Designing an antibody against a bacterial EthD domain-containing protein

An arginine on a helix marks this site on the target, a bacterial EthD domain-containing protein. In the starting antibody Fv, the heavy chain (HC) and light chain (LC) both converge on it. All structures and binding effects here are computed, not measured in a laboratory.

Target: MVKLIFCLRRKPGMSPQDFRDYWANHHAPLVQKHARALGIQRYVQSYTLPSSGFSRIADARGAPEAFDGVAELWFTSTSDMKERGATEEGRAAGRALLEDEARFIDLARSPLWISEEKEFL

Starting design: VH: QVQLVESGGGSVQPGRSLRLSCEASGFTFDDYEMHWVRQPPGKGLEWVSSISKGGLVTAYADSVKGRFTISRDNARNSLYLQMNSLRLEDTAFYYCAKDYSDNPDIPDALGYWGQGTLVTVSS VL: QSVLTQPPSASGTPGQRVTISCSGSSSDIDGALVYWYQQLPGTAPKLLIYRNDERPSGVPDRFSGSRSGTSASLAISGLRSEDEADYYCAAIPGWWRLEEVFGTGTKVTVL

The two are predicted to dock like this:
């Protein structure tokens, strides 16, 4: 299993509520629709909690500004991701997701990467 | 019949700007990704830039990032390339290209090309 | 900018088979589809092979493509004088990238 981690910043001018609503209610169904074609095994959205008192944890570490949320996507392997992404259905799925991401995500300020996991608990 | 007609080429000095246009016909323009590809005289093809069908996603070759801007006007069936801070190495024929696929949801190769417009950057 | 490697030239006599290689790094070609373009002198490129090995309508079956790993190949069987042109491969990435990568080009000469 490998995991794609996508740390999201909303587009300029979009409210946190509009961002979360679009992500959960418009983008997530599109991910679900294309999950089989792309080989997505699991999809999780993590929403940053506003004004919960936890900002002091970040302050104590001198951390940069939090992201608006984090998307996590699990795949069988990087080889499977590449193979499925090259199919007609995979290419169509990838383009649809990328174009939809551009509607609500500030892509230039939203890093993503592929990782592997080691569980300690 | 798919037609792509480039214009706006010409001779300019280094550091100047040009704007290329591509007029498209024979297909539903806003259903397809569009591309710019260049070819220095006597040399090979080099991808320059691409733009998604809605215009929201763009990509650029490293050699032109920060200097060139791709855009489209879907109401006018027009593709544009704004070229700023032009350099000698930007001298090339510039081709407008359309995706080969008949299915707008499935991107594919650069199947249809215009005739090209020449950009010459010289002192 | 990334580029796919092709031999600068290839030649053959009429009726012979000519093969053009195309190779790239894993980041440029792995998970991508390979395409081939023919460019006759003074003209725009023309799509010759798409998705590694498929031919558009109107392209003769003496043109064939193949793909193995990070390498691809164009073969021209039954070489004709009209095949004298420049040939470019390209890698069109899958769902991860919008970027495209061209080969260095191969000039085919018919002797």
């Amino acid at each position: 299993m490998v995991k794609l981690i996508f740390c999201l910043r909303r587009k300029p001018g979009m409210s946190p509520q509009d961002f979360r609503d679009y992500w959960a209610n418009h983008h997530a169904p599109l991910v679900q629709k294309h999950a089989r074609a792309l080989g997505i095994q699991r999809y999780v959205q993590s929403y940053t909690l506003p004004s919960s008192g936890f900002s002091r944890i970040a302050d104590a570490r001198g951390a940069p500004e939090a992201f608006d949320g984090v998307a996590e996507l699990w795949f069988t392997s990087t080889s499977d991701m590449k193979e499925r992404g090259a199919t007609e259905e995979g290419r169509a799925a990838g383009r649809a997701l990328l174009e939809d991401e551009a509607r609500f995500i500030d892509l230039a300020r939203s890093p993503l990467w592929i990782s592997e996991e080691k569980e300690f608990l | 019949q798919v037609q792509l007609v480039e214009s706006g080429g010409g001779s300019v000095q280094p550091g100047r700007s040009l704007r290329l246009s591509c007029e498209a016909s024979g297909f539903t323009f806003d259903d397809y990704e569009m591309h710019w590809v260049r070819q220095p005289p006597g040399k090979g093809l080099e991808w320059v830039s691409s733009i998604s069908k809605g215009g929201l996603v763009t990509a650029y070759a490293d050699s032109v990032k920060g200097r060139f801007t791709i855009s489209r006007d879907n109401a006018r069936n027009s593709l544009y390339l704004q070229m700023n801070s032009l350099r000698l190495e930007d001298t090339a024929f510039y081709y407008c290209a359309k995706d080969y696929s008949d299915n707008p949801d499935i991107p594919d190769a650069l199947g249809y090309w215009g005739q090209g417009t020449l950009v010459t950057v010289s002192s | 900018q990334s580029v796919l490697t092709q031999p600068p030239s290839a030649s053959g006599t009429p009726g012979q088979r000519v093969t053009i290689s195309c190779s790239g790094s894993s980041s440029d070609i792995d998970g991508a589809l390979v395409y081939w373009y023919q460019q006759l002198p003074g003209t725009a490129p023309k799509l010759l092979i798409y998705r590694n090995d498929e031919r558009p309508s109107g392209v003769p079956d003496r043109f064939s493509g193949s793909r193995s790993g990070t390498s691809a190949s164009l073969a021209i069987s039954g070489l004709r004088s009209e095949d004298e042109a420049d040939y470019y491969c390209a890698a069109i990435p899958g769902w991860w990238r919008l970027e495209e990568v061209f080969g260095t080009g191969t000039k085919v000469t018919v002797l």

Antibody residues are labelled HC or LC and numbered sequentially along each chain; unlabelled residues are the target's. Each round is compared with the parent sequence, the best design so far.

Round 1. HC Pro107 rests against Arg91 and Arg95, its backbone hydrogen-bonded to Arg91, while LC Gly31 grazes Lys82 and Ala86. How do HC proline 107 to alanine and LC glycine 31 to tyrosine alter the interaction?

Result: The predicted interaction is greatly enhanced, and both mutations are kept. HC Ala107 holds Arg91, trades Arg95 for Ala92 and adds a backbone-to-backbone hydrogen bond with Glu88, plausibly using the amide hydrogen proline lacks. LC Tyr31 lies against Lys82 and Glu83, and HC Gly54 and HC Leu56 engage Glu99. Either mutation could drive the gain.

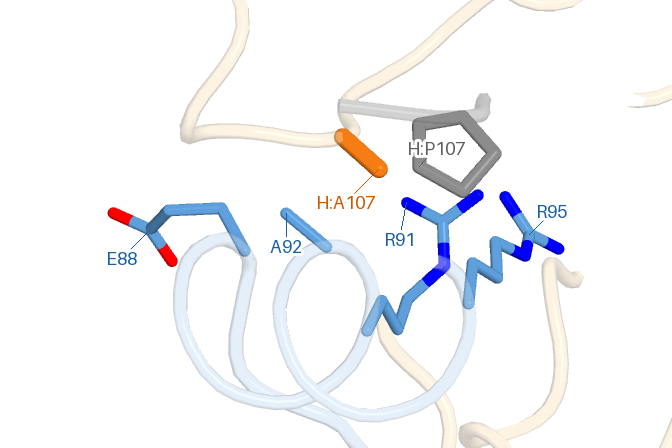
HC proline 107 (gray) to alanine (orange), with target Glu88, Arg91, Ala92 and Arg95 in blue. Only one of the repeated predictions is pictured each time, with dashes for its possible hydrogen bonds; a bond that most other predictions lack is treated as absent in the text.

Round 2. HC Ile106 leans on Glu88, and HC Ala107 contacts Glu88, Arg91 and Ala92. Would a variant with HC isoleucine 106 to serine and HC alanine 107 to aspartate outcompete the parent sequence?

Result: No, it is predicted to lose badly and is dropped. No reliable bound structure emerges. Lost nonpolar contact or repulsion from Glu88 may be responsible.

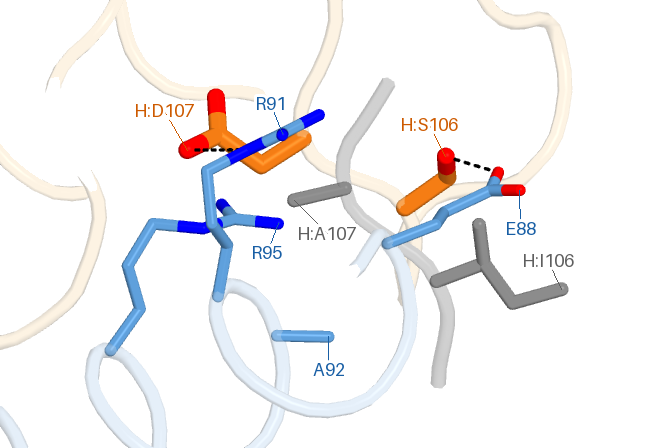
HC isoleucine 106 to serine and HC alanine 107 to aspartate, with Glu88, Arg91 and Ala92.

Round 3. HC Asp105 skims Lys33, Glu88, Glu89 and Ala92, while HC Ala107 sits against the helix. Will HC aspartate 105 to tyrosine with HC alanine 107 to arginine bind worse?

Result: Yes, far worse in the prediction, so the parent sequence stays. The antibody's placement is uncertain, but arginine may be too large for alanine's space.

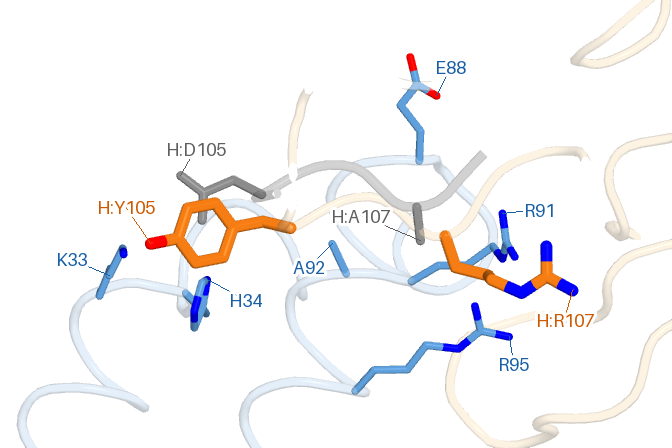
HC aspartate 105 to tyrosine and HC alanine 107 to arginine, overlaid on the earlier pose with Lys33, Glu88 and Arg91.

Round 4. HC Thr58 makes no lasting target contact, and LC Leu33 brushes Ala86, Thr87 and Glu88. What consequence do HC threonine 58 to serine and LC leucine 33 to tyrosine have?

Result: Modelled binding becomes stronger, and both carry forward. LC Tyr33 meets Thr87 and hydrogen-bonds to Glu88, while HC Ser58 stays disengaged. Tyrosine's reach and hydroxyl may help, though its effect is not isolated.

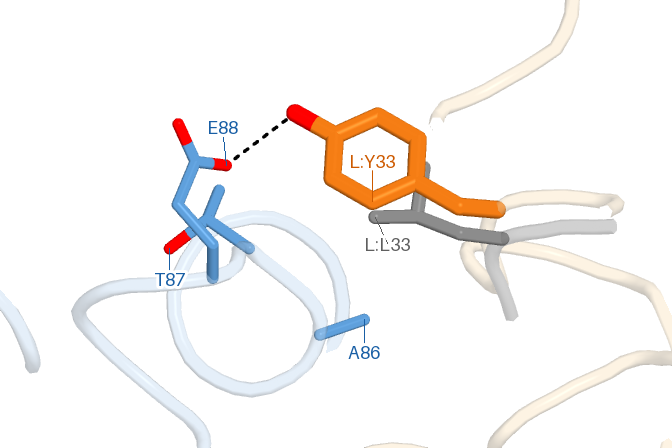
LC leucine 33 to tyrosine, with Ala86, Thr87 and Glu88.

Round 5. LC Tyr31 covers Lys82 and Glu83, and LC Arg51 forms a salt bridge with Glu88. How do LC tyrosine 31 to leucine and LC arginine 51 to lysine affect affinity?

Result: Predicted affinity decreases sharply, and neither is kept. The complex cannot be modelled confidently. Lysine preserves the charge but may not reproduce arginine's reach and bonding geometry.

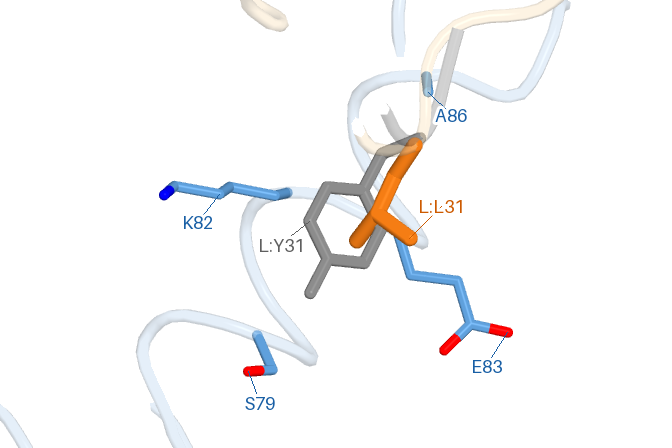
LC tyrosine 31 to leucine, with Lys82 and Glu83.

Round 6. LC Tyr31 still lies on Lys82 and Glu83. How does LC tyrosine 31 to lysine alter the interaction?

Result: The computed interaction is diminished, so tyrosine stays. Lysine touches the same residues, suggesting that its positive charge is unwelcome beside Lys82.

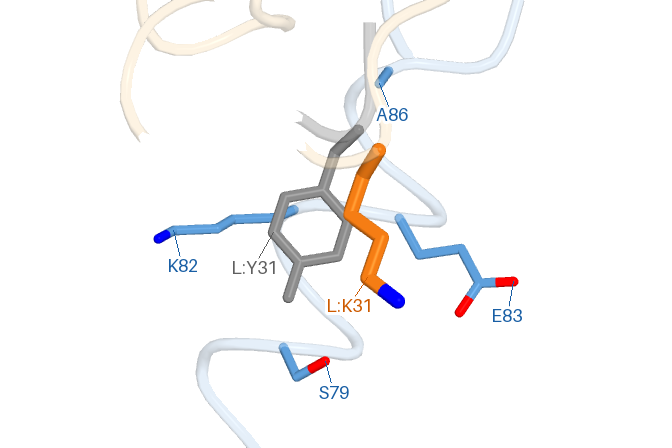
LC tyrosine 31 to lysine, with Lys82 and Glu83.

Round 7. The backbones of HC Gly55 and HC Asp108 hydrogen-bond to Glu99 and Arg91, respectively. Would HC glycine 55 to lysine with HC aspartate 108 to tryptophan outcompete the parent sequence?

Result: No, it is expected to lose heavily and is discarded. HC Trp108 keeps the backbone bond and presses on Glu88, which LC Tyr33 now touches without a hydrogen bond. HC Lys55 loses the bond to Glu99, and HC Ser52 its packing there. Added bulk may disturb either loop.

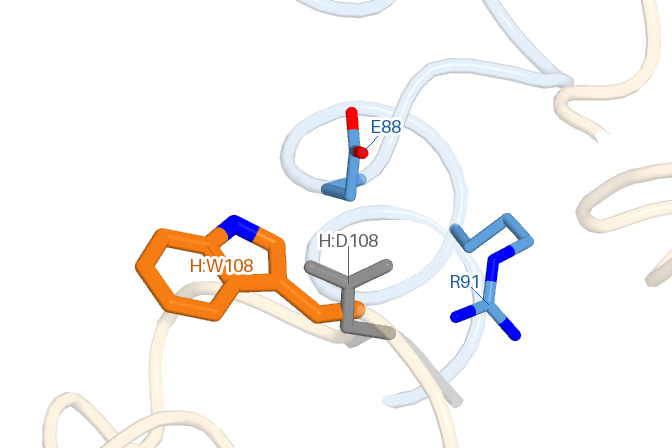
HC aspartate 108 to tryptophan, with Glu88 and Arg91.

Round 8. HC Lys53 scarcely reaches Glu99. Is the HC lysine 53 to alanine variant going to bind worse?

Result: No, it is predicted to bind better and becomes the parent sequence. Alanine also only grazes Glu99, and LC Trp95 loses its packing against Leu38. These contacts do not explain the gain.

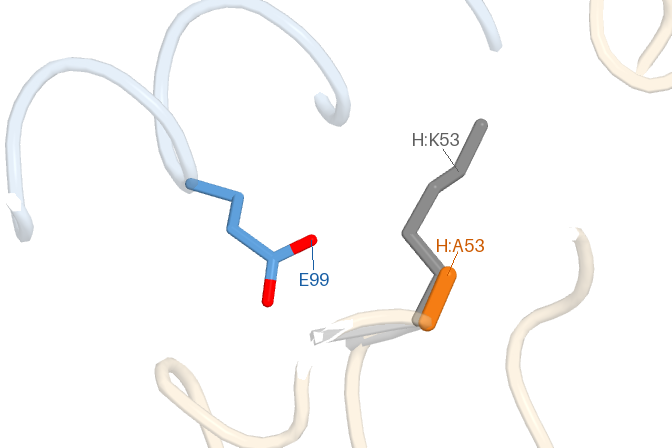
HC lysine 53 to alanine, with Glu99.

Round 9. HC Asp108 bonds to Arg91 through its backbone, and LC Ile92 rests against that arginine. What follows from HC aspartate 108 to glycine and LC isoleucine 92 to serine?

Result: Computed binding becomes stronger, and both are retained. Their Arg91 contacts persist. HC Tyr100 gains packing and a hydrogen bond with Glu88, and HC Val57 reaches Glu99, although hydrogen bonds from LC Tyr33 to Glu88 and LC Tyr35 to Arg91 disappear. Smaller side chains may let the loops resettle around the helix.

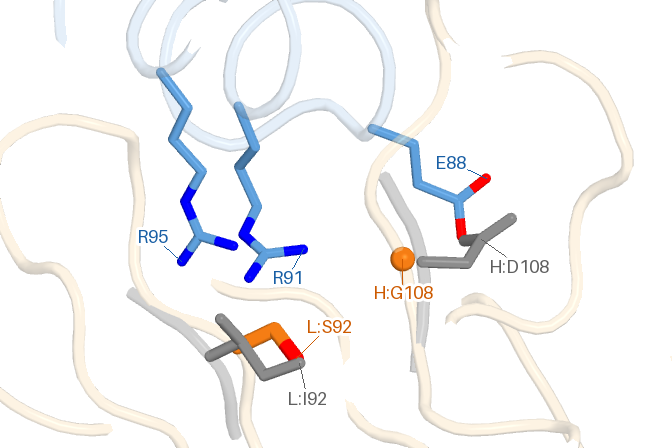
HC aspartate 108 to glycine and LC isoleucine 92 to serine, with Glu88, Arg91 and Arg95.

Round 10. With LC Tyr31 against Lys82 and Glu83, what effect does LC tyrosine 31 to asparagine have on affinity?

Result: No discernible effect is predicted, and tyrosine remains. Asparagine only brushes Lys82 and Ala86, so the ring's packing appears dispensable in this sequence.

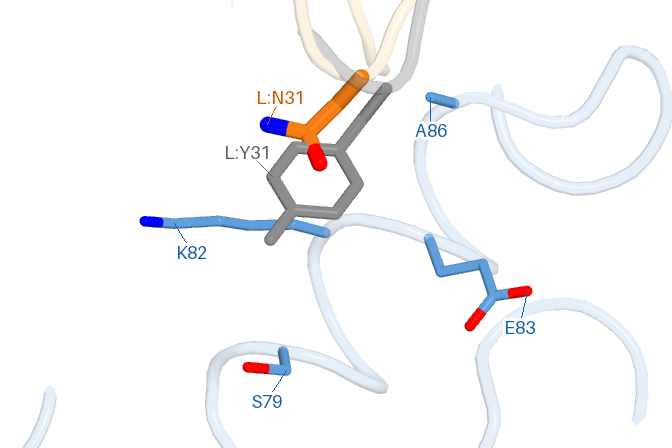
LC tyrosine 31 to asparagine, with Lys82, Glu83 and Ala86.

Round 11. HC Gly108 and LC Pro93 both make backbone hydrogen bonds to Arg91. How do HC glycine 108 to aspartate and LC proline 93 to glycine alter the interaction?

Result: The modelled interaction is greatly diminished, and both are rejected. HC Asp108 keeps its bond, but LC Gly93 does not. HC Tyr100 leaves Glu88, while the hydrogen bonds lost in round 9 return. The restored aspartate, a looser LC loop, or both may be the cause.

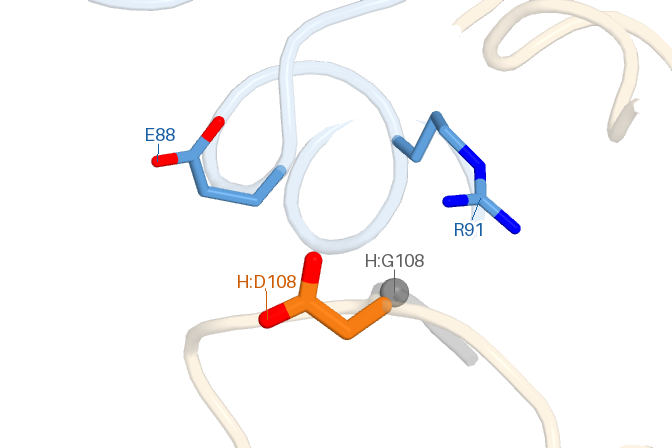
HC glycine 108 to aspartate, with Glu88 and Arg91.

Round 12. HC Ser52 hydrogen-bonds to Glu99, and HC Asp105 now forms a salt bridge with Lys33. Would HC serine 52 to tyrosine with HC aspartate 105 to glutamate outcompete the parent sequence?

Result: No, it is predicted to lose and is set aside. The salt bridge survives. HC Tyr52 touches Arg95, Leu98 and Glu99 without serine's hydrogen bond. Packing of HC Leu56 against Ala102 and LC Leu98 against target Leu98 is lost, perhaps through crowding by the ring.

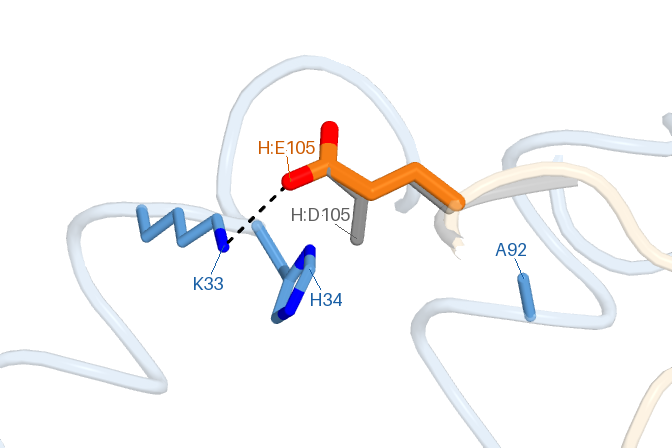
HC aspartate 105 to glutamate, with Lys33, His34 and Ala92.

Round 13. HC Val57 nestles against Leu98 and Glu99, and HC Tyr100 hydrogen-bonds to Glu88. Will HC valine 57 to proline with HC tyrosine 100 to isoleucine bind worse?

Result: Yes, predicted binding is much worse, and the parent sequence stands. No dependable pose is found. Proline may distort its loop, and isoleucine has no hydroxyl to offer Glu88.

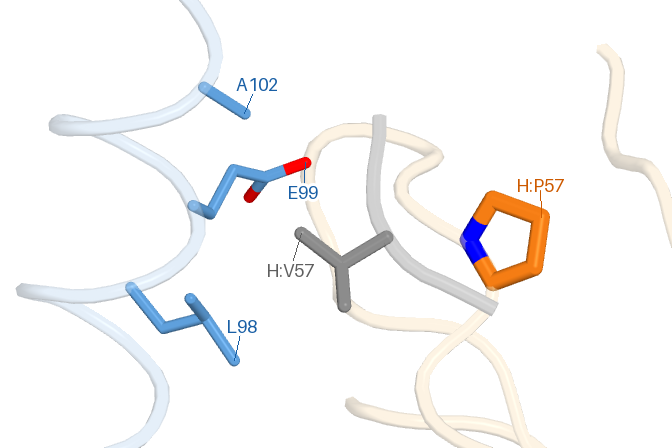
HC valine 57 to proline, overlaid on the earlier pose with Leu98, Glu99 and Ala102.

Round 14. Salt bridges link HC Glu33 to Arg95, and LC Glu100 to Arg91 and Arg95. What consequence do HC glutamate 33 to tyrosine and LC glutamate 100 to glutamine have?

Result: Predicted binding becomes far weaker, and neither is adopted. The bound arrangement is unresolved, plausibly because the arginines lose their countercharges.

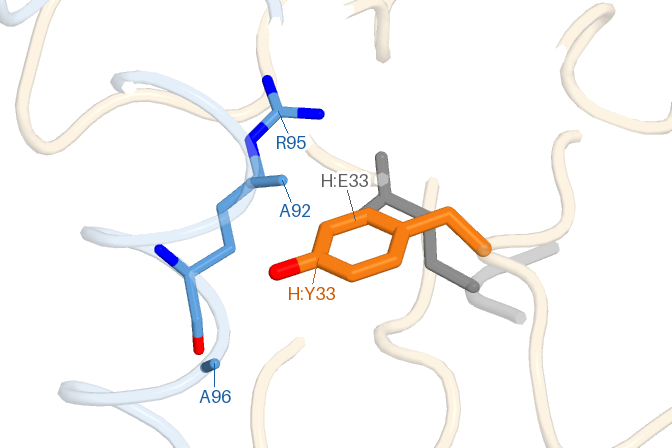
HC glutamate 33 to tyrosine, overlaid on the earlier pose with Ala92, Arg95 and Ala96.

Round 15. HC Glu33 both packs and pairs with Arg95, and HC Asp105 pairs with Lys33. How do HC glutamate 33 to aspartate and HC aspartate 105 to glutamate affect affinity?

Result: Computed affinity decreases steeply, and both are dropped. HC Asp33 keeps the salt bridge without the packing, and LC Glu100 loses its bridge to Arg95. HC Glu105 leaves Lys33 for the like-charged Glu88. Side-chain length seems to matter even when charge is conserved.

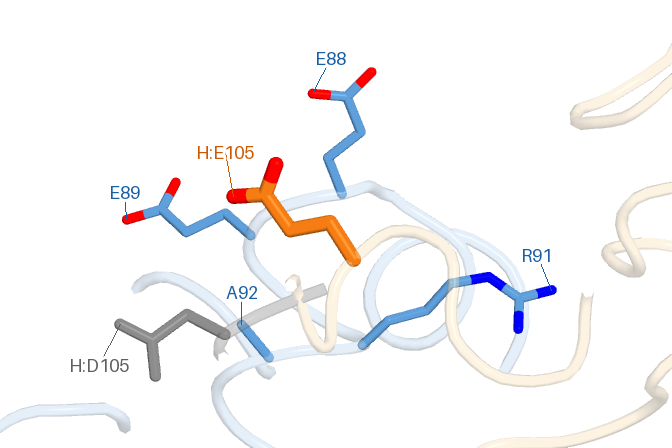
HC aspartate 105 to glutamate, with the old binder overlaid on the new pose near Glu88, Glu89 and Arg91.

The best design overall comes from round 9 and is predicted to bind far better than the start.

Final design: VH: QVQLVESGGGSVQPGRSLRLSCEASGFTFDDYEMHWVRQPPGKGLEWVSSISAGGLVSAYADSVKGRFTISRDNARNSLYLQMNSLRLEDTAFYYCAKDYSDNPDIAGALGYWGQGTLVTVSS VL: QSVLTQPPSASGTPGQRVTISCSGSSSDIDYAYVYWYQQLPGTAPKLLIYRNDERPSGVPDRFSGSRSGTSASLAISGLRSEDEADYYCAASPGWWRLEEVFGTGTKVTVL

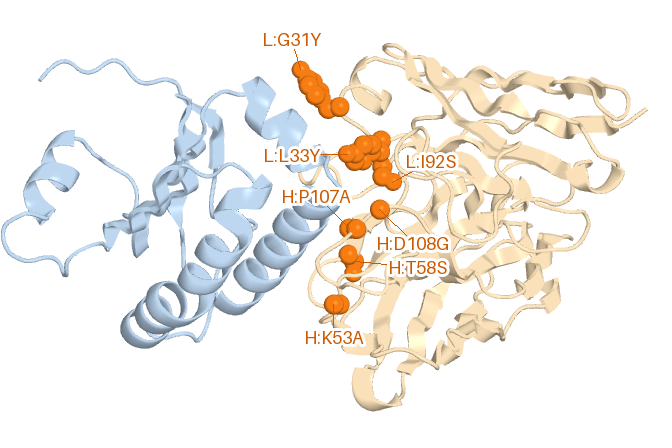
The final complex, with the target pale blue, the binder pale orange and side chains that differ from the start as orange spheres.

The predictions favor a binder that complements the charged helical stretch from Glu88 to Glu99. Arg91 and Arg95 take acidic partners, HC Glu33 and LC Glu100, while HC Asp105 pairs with Lys33. Glu88 takes a positive charge from LC Arg51 and hydroxyls from HC Tyr100 and LC Tyr35. Nonpolar packing comes from HC Leu56, HC Val57, HC Ile106, LC Trp95, LC Trp96 and LC Leu98.

Compact residues are favored where loops approach closely: HC Ala107, HC Gly108, LC Ser92 and LC Pro93 around Arg91, and HC positions 52 to 55 around Glu99. LC position 31 accepts neutral tyrosine or asparagine better than lysine. Although paired mutations leave most individual effects uncertain, the predictions argue against crowding these loops, placing like charges together, or neutralizing or resizing the partners of the target's arginines.